# Antibody mutations around a tryptophan of a 14-3-3 domain-containing protein

A helical tryptophan, surrounded by residues from both antibody chains, marked the modelled binding site on the target, a eukaryotic 14-3-3 domain-containing protein. All structures and binding effects described here came from computation rather than measurement.

Target sequence: MGEREDLVYQAKLAEQAERYDEMVESMKKVADMDVELTVEERNLLSVAYKNVIGARRASWRIISSIEQREENKGGEEKLKMIREYRQKVKHSGKSLCWETLSNI

Starting antibody Fv: VH: QVQLVQSGAEVKKPGASVKVSCKASGYPFTRSIIHWVRQAPGQGLEWMGWISPRDGKTNYAQKVQGRVTMTADTSTSTAYMDLRSLRSDDTAVYYCARIKVYFERAVWGQGTTVTVSS VL: DIVMTQTPLSLSVTPGQPASISCKSSQSLLGALGKDLLYWYLQKPGQPPQLLIYEASNRASGVPDRFSGSGSGTDFTLKISRVEAEDVGIYYCMQNVYGRLTFGQGTKVEIK

The two are predicted to dock like this:
């Protein structure tokens, strides 16, 4: 079994285990090869990135809700930490979108 | 082997346009973004933008926004950079490059000298 | 856009001696998958840039082990353990975090 086939199989295992960051890691290595992707490989790559992007959006919603509740309490020190974490999530999401475009 | 081969040197007058070509070989052309980077004499590298050959999507540097058009012809595996309303400070070597995120594999064209003078 | 600041801008080195180049970014270069998206290029006279280091610390294929990259976040360093005559040129750091590439100003390395 070649390296490419191993990576595709690892991505399928990661998908079944719902470990989408690992799924992306495997499929980005396939995408970095200088050959055309098969239909299966393109689908796996799309599924992997869609799930990671979806998780980032869900994280954003959760953190926004936490921020709103803490604003209502007036906890300034915690608000600073919450806002810094939101920025980290935003940064990661923007990099992920570029990575998706650059490698697919 | 991956290769980017650019069109030859150009001499232009202010106000004219220039179109530089970049022919790719050795890889699936639609799989990679093509970046354009220029370098004025004695100066550093300046990113101009990129084109996605798959869907024609582009992103341009602010300094050249409105004067540049990047295109790709998938039937000939060739990317183009068209810069209009040329000024003397557009005198530079223009490079096309295939640059990937993660597992960086960078391939640069040989460069195209564009001279803009009265 | 992310501003990349290199120091020094010029470096004159005795053959066989070490060299060190700093690159600082105006914001974190950490990518979505936990890698610093910082790259080092060497442009030898009359040539296009050539990749030396990718993802802050990985040597590109064929690059001698006297070149090493380090750092994370916003602070990065390229080191040449023993400068040789073939290392003359201009060194650039570059970021590729959001697809709007920016370069440092360049560091010219010369042999004295």
């Amino acid at each position: 079994m070649g390296e490419r086939e191993d990576l595709v199989y690892q991505a399928k295992l990661a998908e079944q285990a719902e470990r989408y960051d690992e799924m992306v890691e495997s499929m980005k290595k396939v995408a970095d090869m200088d050959v055309e992707l098969t239909v299966e490989e393109r689908n796996l790559l799309s599924v992997a990135y869609k799930n990671v992007i979806g998780a980032r959006r869900a994280s954003w919603r959760i953190i926004s809700s936490i921020e709103q509740r803490e604003e209502n309490k007036g906890g300034e020190e915690k608000l600073k930490m919450i806002r810094e974490y939101r920025q980290k999530v935003k940064h990661s999401g923007k990099s992920l979108c570029w990575e998706t475009l650059s490698n697919i | 082997q991956v290769q980017l081969v650019q069109s030859g040197a150009e001499v232009k007058k202010p106000g004219a346009s220039v179109k530089v070509s970049c022919k790719a070989s050795g890889y699936p052309f639609t799989r990679s973004i093509i970046h354009w980077v220029r370098q004025a004499p004695g100066q550093g590298l300046e990113w101009m933008g990129w084109i996605s050959p798959r869907d024609g999507k582009t992103n341009y540097a602010q300094k050249v926004q409105g004067r540049v058009t990047m295109t790709a012809d998938t039937s000939t595996s060739t990317a183009y950079m068209d810069l209009r309303s040329l000024r003397s400070d557009d005198t530079a070597v223009y490079y096309c490059a295939r640059i990937k995120v993660y597992f960086e594999r960078a391939v640069w064209g040989q460069g195209t000298t564009v001279t803009v003078s009265s | 856009d992310i501003v990349m600041t290199q120091t020094p801008l010029s470096l004159s080195v005795t053959p066989g001696q070490p060299a060190s180049i700093s690159c600082k970014s105006s914001q974190s270069l950490l990518g979505a998958l936990g890698k610093d998206l910082l790259y080092w290029y060497l442009q030898k006279p009359g040539q296009p840039p050539q990749l030396l280091i990718y993802e802050a610390s990985n040597r590109a294929s064929g690059v001698p082990d006297r070149f090493s990259g380090s750092g994370s976040g916003t602070d990065f360093t390229l080191k040449i353990s023993r400068v040789e005559a073939e290392d003359v040129g201009i060194y650039y750091c570059m970021q590729n975090v959001y697809g709007r590439l920016t370069f440092g100003q360049g560091t010219k390395v010369e042999i004295k």

Residues are numbered sequentially along each chain. Each variant was made from the best design so far, called the parent, and its mutations were discarded unless stated otherwise.

## Variant 1

Heavy-chain W50->Y and K100->Q were combined with light-chain L33->I. The original residues had, respectively, packed against target W98 and L101, formed a salt bridge with target D32, and touched target V24. Predicted binding deteriorated sharply versus the parent. No reliable pose emerged, although a smaller ring and a lost charge were plausible costs.

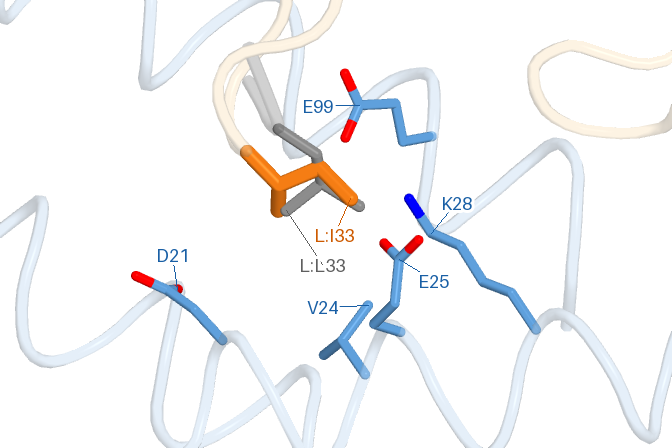
Light-chain L33->I near target V24 and K28, with the old side chain gray, the new one orange and target residues blue. Each close-up shows one of several predicted models, with close polar atoms joined by dashes; the description keeps to bonds found in a majority of the models.

## Variant 2

Heavy-chain V101->T replaced a methyl with a hydroxyl in a side chain resting on target W98. Against the parent, predicted binding was weaker. The complex could not be placed with confidence; in this parent, the added polarity may have suited the indole poorly.

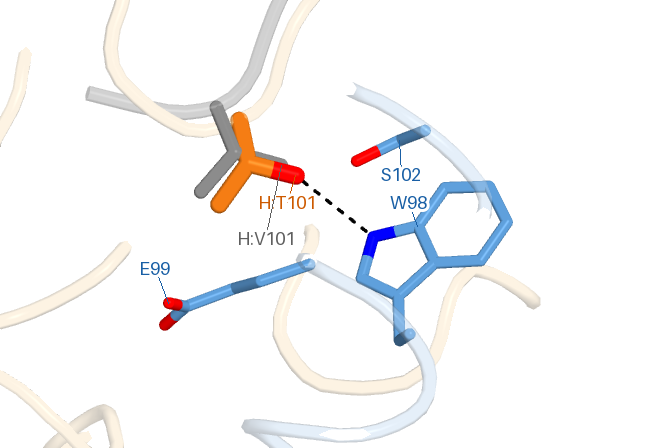
Heavy-chain V101->T beside target W98, E99 and S102.

## Variant 3

Light-chain Y98->F removed the hydroxyl from a tyrosine that hydrogen-bonded to target H91 and lay against H91, K94 and S95. Modelled binding strength was far higher than the parent's, and the mutation was kept. The ring retained its packing, while heavy-chain I33 gained contact with target S102. The hydrogen bond may not have repaid the cost of stripping water from the hydroxyl.

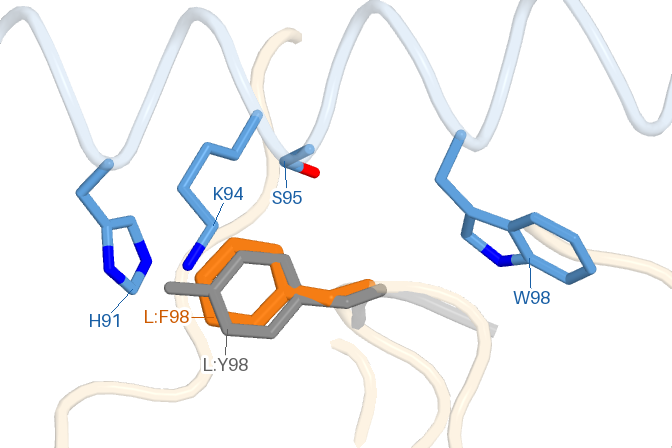
Light-chain Y98->F beside target H91, K94 and S95.

## Variant 4

Heavy-chain V101->T, at the contact with target W98, accompanied light-chain D36->N and F98->Y. The aspartate had no stable partner, and the phenylalanine covered target H91, K94 and S95. The predicted grip was much looser than before. No dependable pose remained, but both the threonine and the tyrosine had already been disfavored in single comparisons.

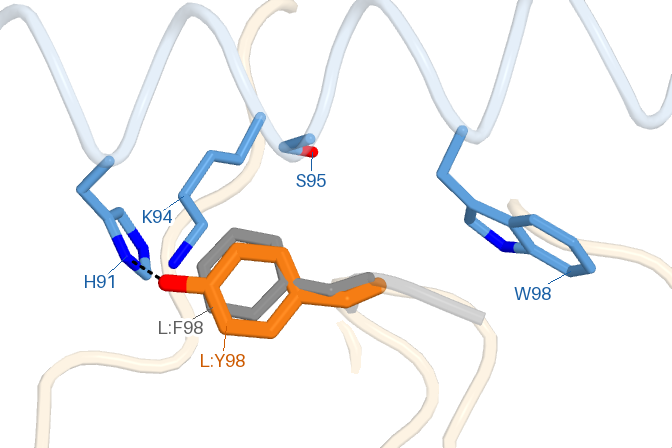
Light-chain F98->Y beside target H91, K94 and S95.

## Variant 5

Light-chain S28->N, V97->S and F98->D altered two residues whose backbones bonded to target H91 and S95, and the ring lying on the same helix. Computed binding fell steeply from the parent's level. The geometry was uncertain, but a short, charged aspartate was probably a poor substitute for an aromatic face.

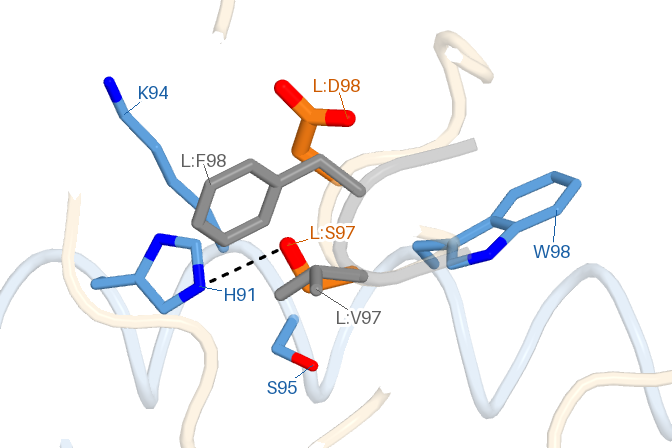
Light-chain F98->D and V97->S near target H91, K94 and S95.

## Variant 6

Heavy-chain Y27->V, R98->T and F103->E replaced a ring on target D34, a salt bridge to that aspartate, and a ring on target D32. Relative to the parent, expected binding was far weaker. No pose was trustworthy, though removing a positive charge and adding a negative one likely disfavored this acidic patch.

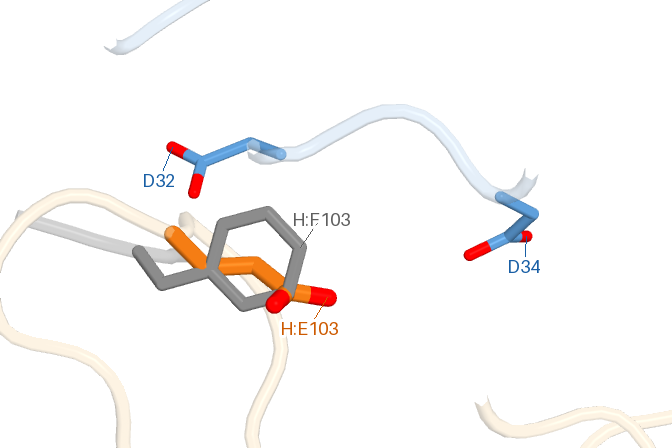
Heavy-chain F103->E near target D32 and D34.

## Variant 7

Heavy-chain R31->T and V101->H came with light-chain L33->R. On the target, the original arginine had touched L37 and bonded to the A31 backbone, the valine had met W98, and the leucine V24 and K28. Predicted affinity was far below the parent's. Without a settled pose, polar groups intruding on nonpolar contacts remained only a possible explanation.

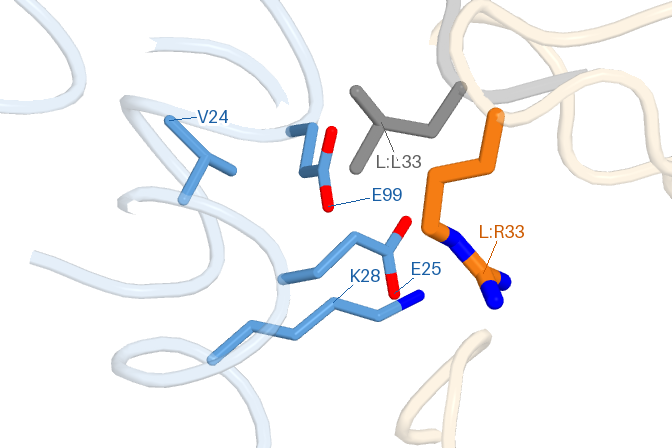
Light-chain L33->R, overlaid on the parent's pose, near target V24, E25 and K28.

## Variant 8

Heavy-chain P28->L changed a proline nestled against target loop residues D34, V35 and E36. The modelled grip was looser than before. Leucine touched only target E36, and heavy-chain Y27 lost contact with target D34, suggesting that the rigid proline had helped the two loops fit together.

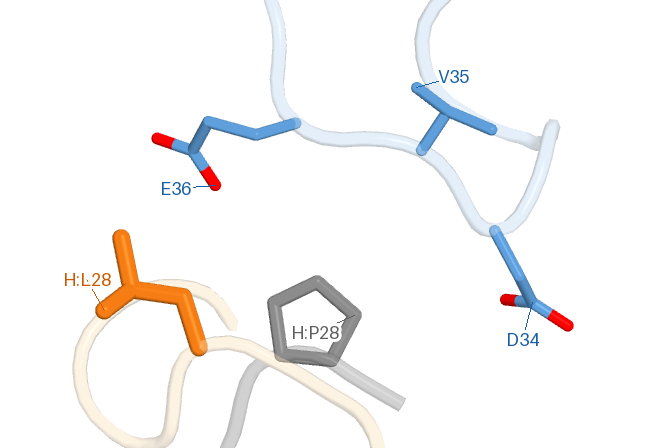
Heavy-chain P28->L beside target D34, V35 and E36.

## Variant 9

Heavy-chain S52->N and V101->T were joined by light-chain L33->F. The serine had no lasting contact, the valine met target W98, and the leucine met target V24 and K28. Predicted binding improved over the parent, and all three mutations were carried forward.

The phenylalanine reached target D21, V24, Y49, V52, L96 and E99, whereas the asparagine grazed target L101 and the threonine shifted to target E99. Filling a largely nonpolar space between helices was the likeliest benefit, perhaps offsetting a threonine that had been unfavorable alone, but the ring was never tested separately.

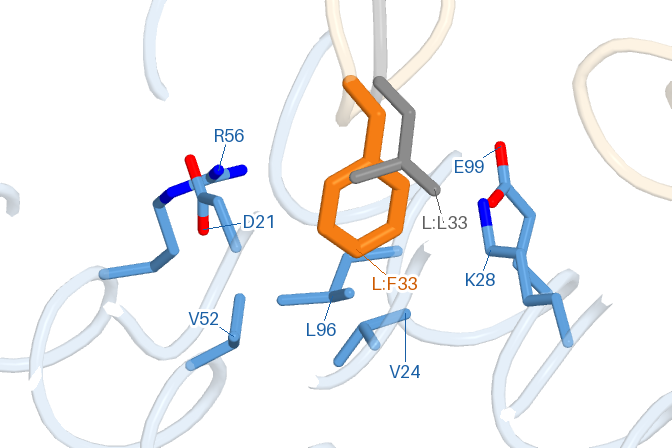
Light-chain L33->F among target D21, V24, V52, L96 and E99.

## Variant 10

Heavy-chain G26->N and P28->N altered residues facing the target's D34 loop. Light-chain A32->Q enlarged an alanine that lay against target S95 and L96 and bonded through its backbone to target R56 and S95. Compared with the parent, computed binding was much weaker. No clear pose resulted; crowding at the alanine site and loss of the proline could both have contributed.

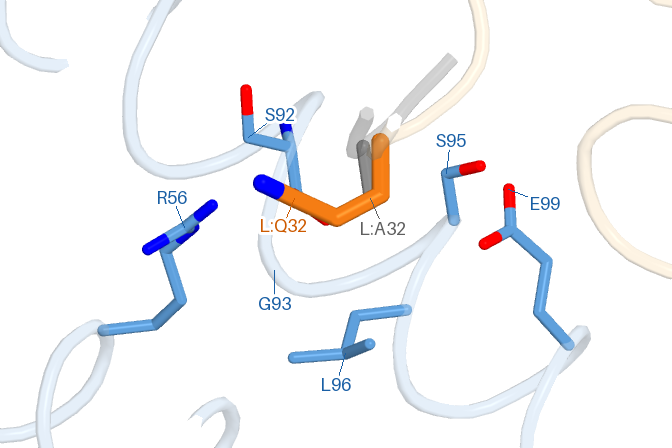
Light-chain A32->Q near target R56, S95 and L96.

## Variant 11

Heavy-chain R31->M and R105->H accompanied light-chain G31->Y. On the target, the first arginine had contacted L37 and the N103 backbone, the second had paired with D34, and the glycine had brushed S95. Predicted binding strength was far lower than the parent's. The pose was unresolved, but any relief of repulsion between heavy-chain R31 and target R42 was apparently outweighed, perhaps by the tyrosine's bulk.

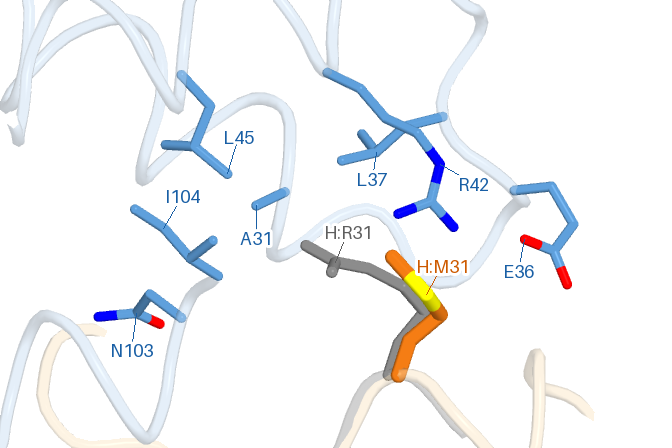
Heavy-chain R31->M, overlaid on the parent's pose, near target L37, R42 and N103.

## Variant 12

Heavy-chain D55->L and K57->E and light-chain D36->N changed residues without persistent target contacts. The modelled grip was no tighter or looser than before, so the parent was retained. The glutamate only skimmed target L101 and the other two stayed unengaged, consistent with tolerant, peripheral positions.

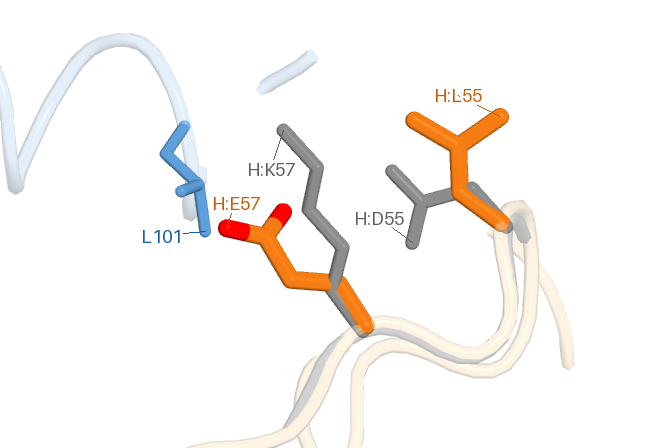
Heavy-chain K57->E and D55->L near target L101.

## Variant 13

Heavy-chain D55->L and light-chain D36->N were next combined with heavy-chain R105->G, which removed a salt bridge to target D34. Computed binding improved over the parent, and all three were adopted.

Glycine made no stable contact, but heavy-chain K100 now paired with target D34. Heavy-chain N52 bonded to the backbone of target L101, which the new leucine grazed. Because the other two mutations had appeared in a neutral variant, the glycine may have helped by letting its loop resettle, although its effect was not isolated.

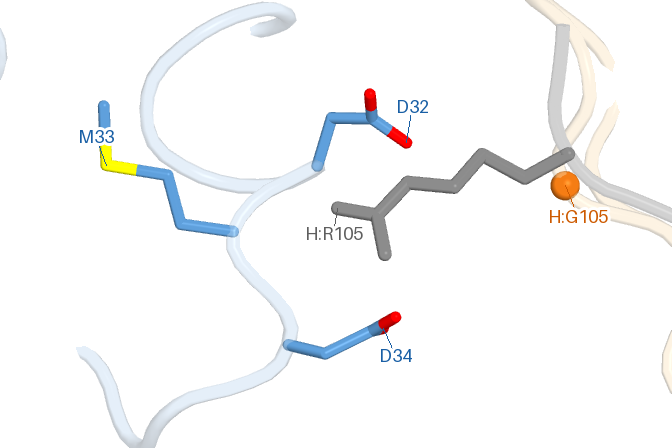
Heavy-chain R105->G near target D32, M33 and D34.

## Variant 14

Light-chain G99->N added a side chain where glycine had only brushed target W98. Against the parent, predicted binding was far weaker. No convincing pose was found. The position probably lacked room for asparagine or required a backbone shape best adopted by glycine.

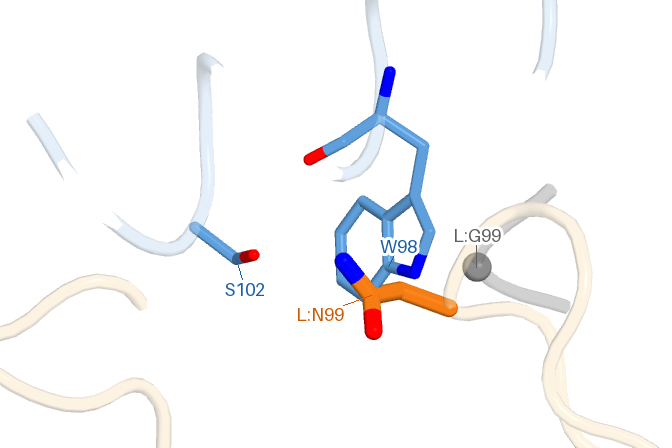
Light-chain G99->N, overlaid on the parent's pose, near target W98 and S102.

## Variant 15

Heavy-chain Y27->N and R54->Y replaced residues that packed against target D34 and bonded to the target I104 backbone. Light-chain S28->H changed a serine whose backbone bonded to target H91. Expected affinity was lower than the parent's.

On the target, the asparagine bonded to the D34 backbone and the histidine added packing on H91, but the new tyrosine scarcely reached I104. Heavy-chain R31 also lost target L37 and N103, and such losses seemingly outweighed the gains.

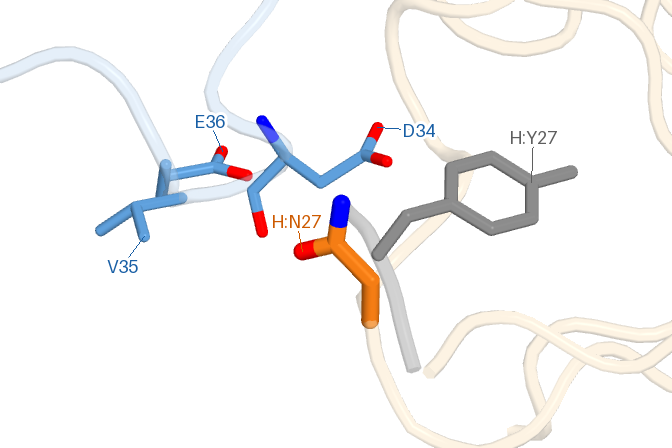
Heavy-chain Y27->N beside target D34, V35 and E36.

## Variant 16

Heavy-chain I99->Q, at a position without a regular partner, came with light-chain A32->S and F33->L. The alanine had rested on target S95 and L96, and the phenylalanine between the helices. The predicted grip was much looser than before. Serine kept the alanine's contacts and added a hydrogen bond to target E99, but leucine retained only target V24, making lost packing the likeliest cause.

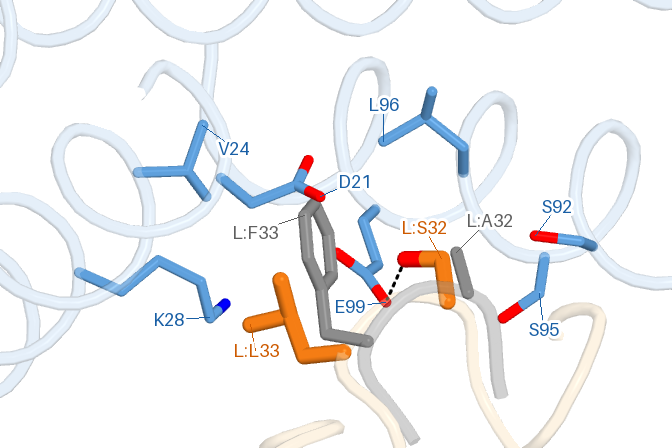
Light-chain F33->L and A32->S near target V24, S95, L96 and E99.

## Variant 17

Heavy-chain G105->R and light-chain F33->L and F98->Y restored starting residues in place of the unengaged glycine, the ring between the helices and the ring on target H91, K94 and S95. Modelled binding deteriorated greatly versus the parent. Arginine recovered no salt bridge, leucine touched only target K28, and tyrosine regained its bond to target H91. Earlier comparisons suggested that both light-chain reversions contributed.

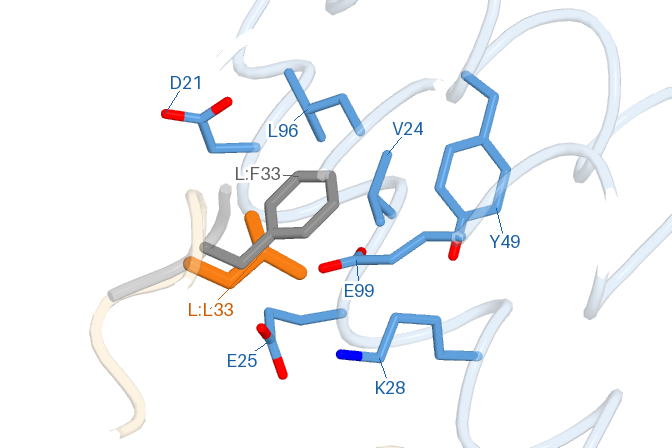
Light-chain F33->L near target V24, K28, Y49 and L96.

## The final design and the target's preferences

Variant 13 was the best design, with a confidently modelled interface and far stronger predicted binding than the start. It carried heavy-chain S52->N, D55->L, V101->T and R105->G, and light-chain L33->F, D36->N and Y98->F.

Final sequence: VH: QVQLVQSGAEVKKPGASVKVSCKASGYPFTRSIIHWVRQAPGQGLEWMGWINPRLGKTNYAQKVQGRVTMTADTSTSTAYMDLRSLRSDDTAVYYCARIKTYFEGAVWGQGTTVTVSS VL: DIVMTQTPLSLSVTPGQPASISCKSSQSLLGAFGKNLLYWYLQKPGQPPQLLIYEASNRASGVPDRFSGSGSGTDFTLKISRVEAEDVGIYYCMQNVFGRLTFGQGTKVEIK

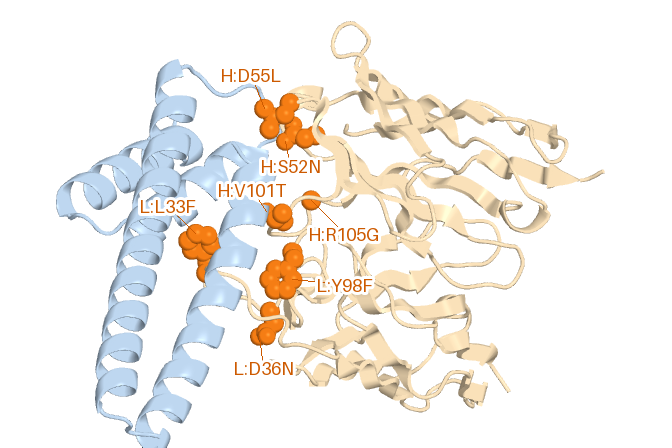
The final complex, with the target pale blue, the antibody pale orange and side chains differing from the start as orange spheres.

The predictions favored phenylalanine at light-chain 98, against target H91, K94 and S95, and, on less direct evidence, at light-chain 33, among target V24, Y49, V52 and L96. Target W98 stayed enclosed by heavy-chain I33, H35, W50 and T101, with a hydrogen bond to light-chain N96. Acidic target D32 and D34 were matched by positive heavy-chain R98 and K100, supported by heavy-chain Y27, P28 and F103, while heavy-chain R31 and R54 bonded to the target's C-terminal backbone.

The predictions disfavored replacing light-chain G99 or heavy-chain P28 and, within combined mutations, shrinking the interface rings or adding negative charge beside the acidic patch. Overall, they favored close aromatic packing and complementary charge over additional hydrogen bonds.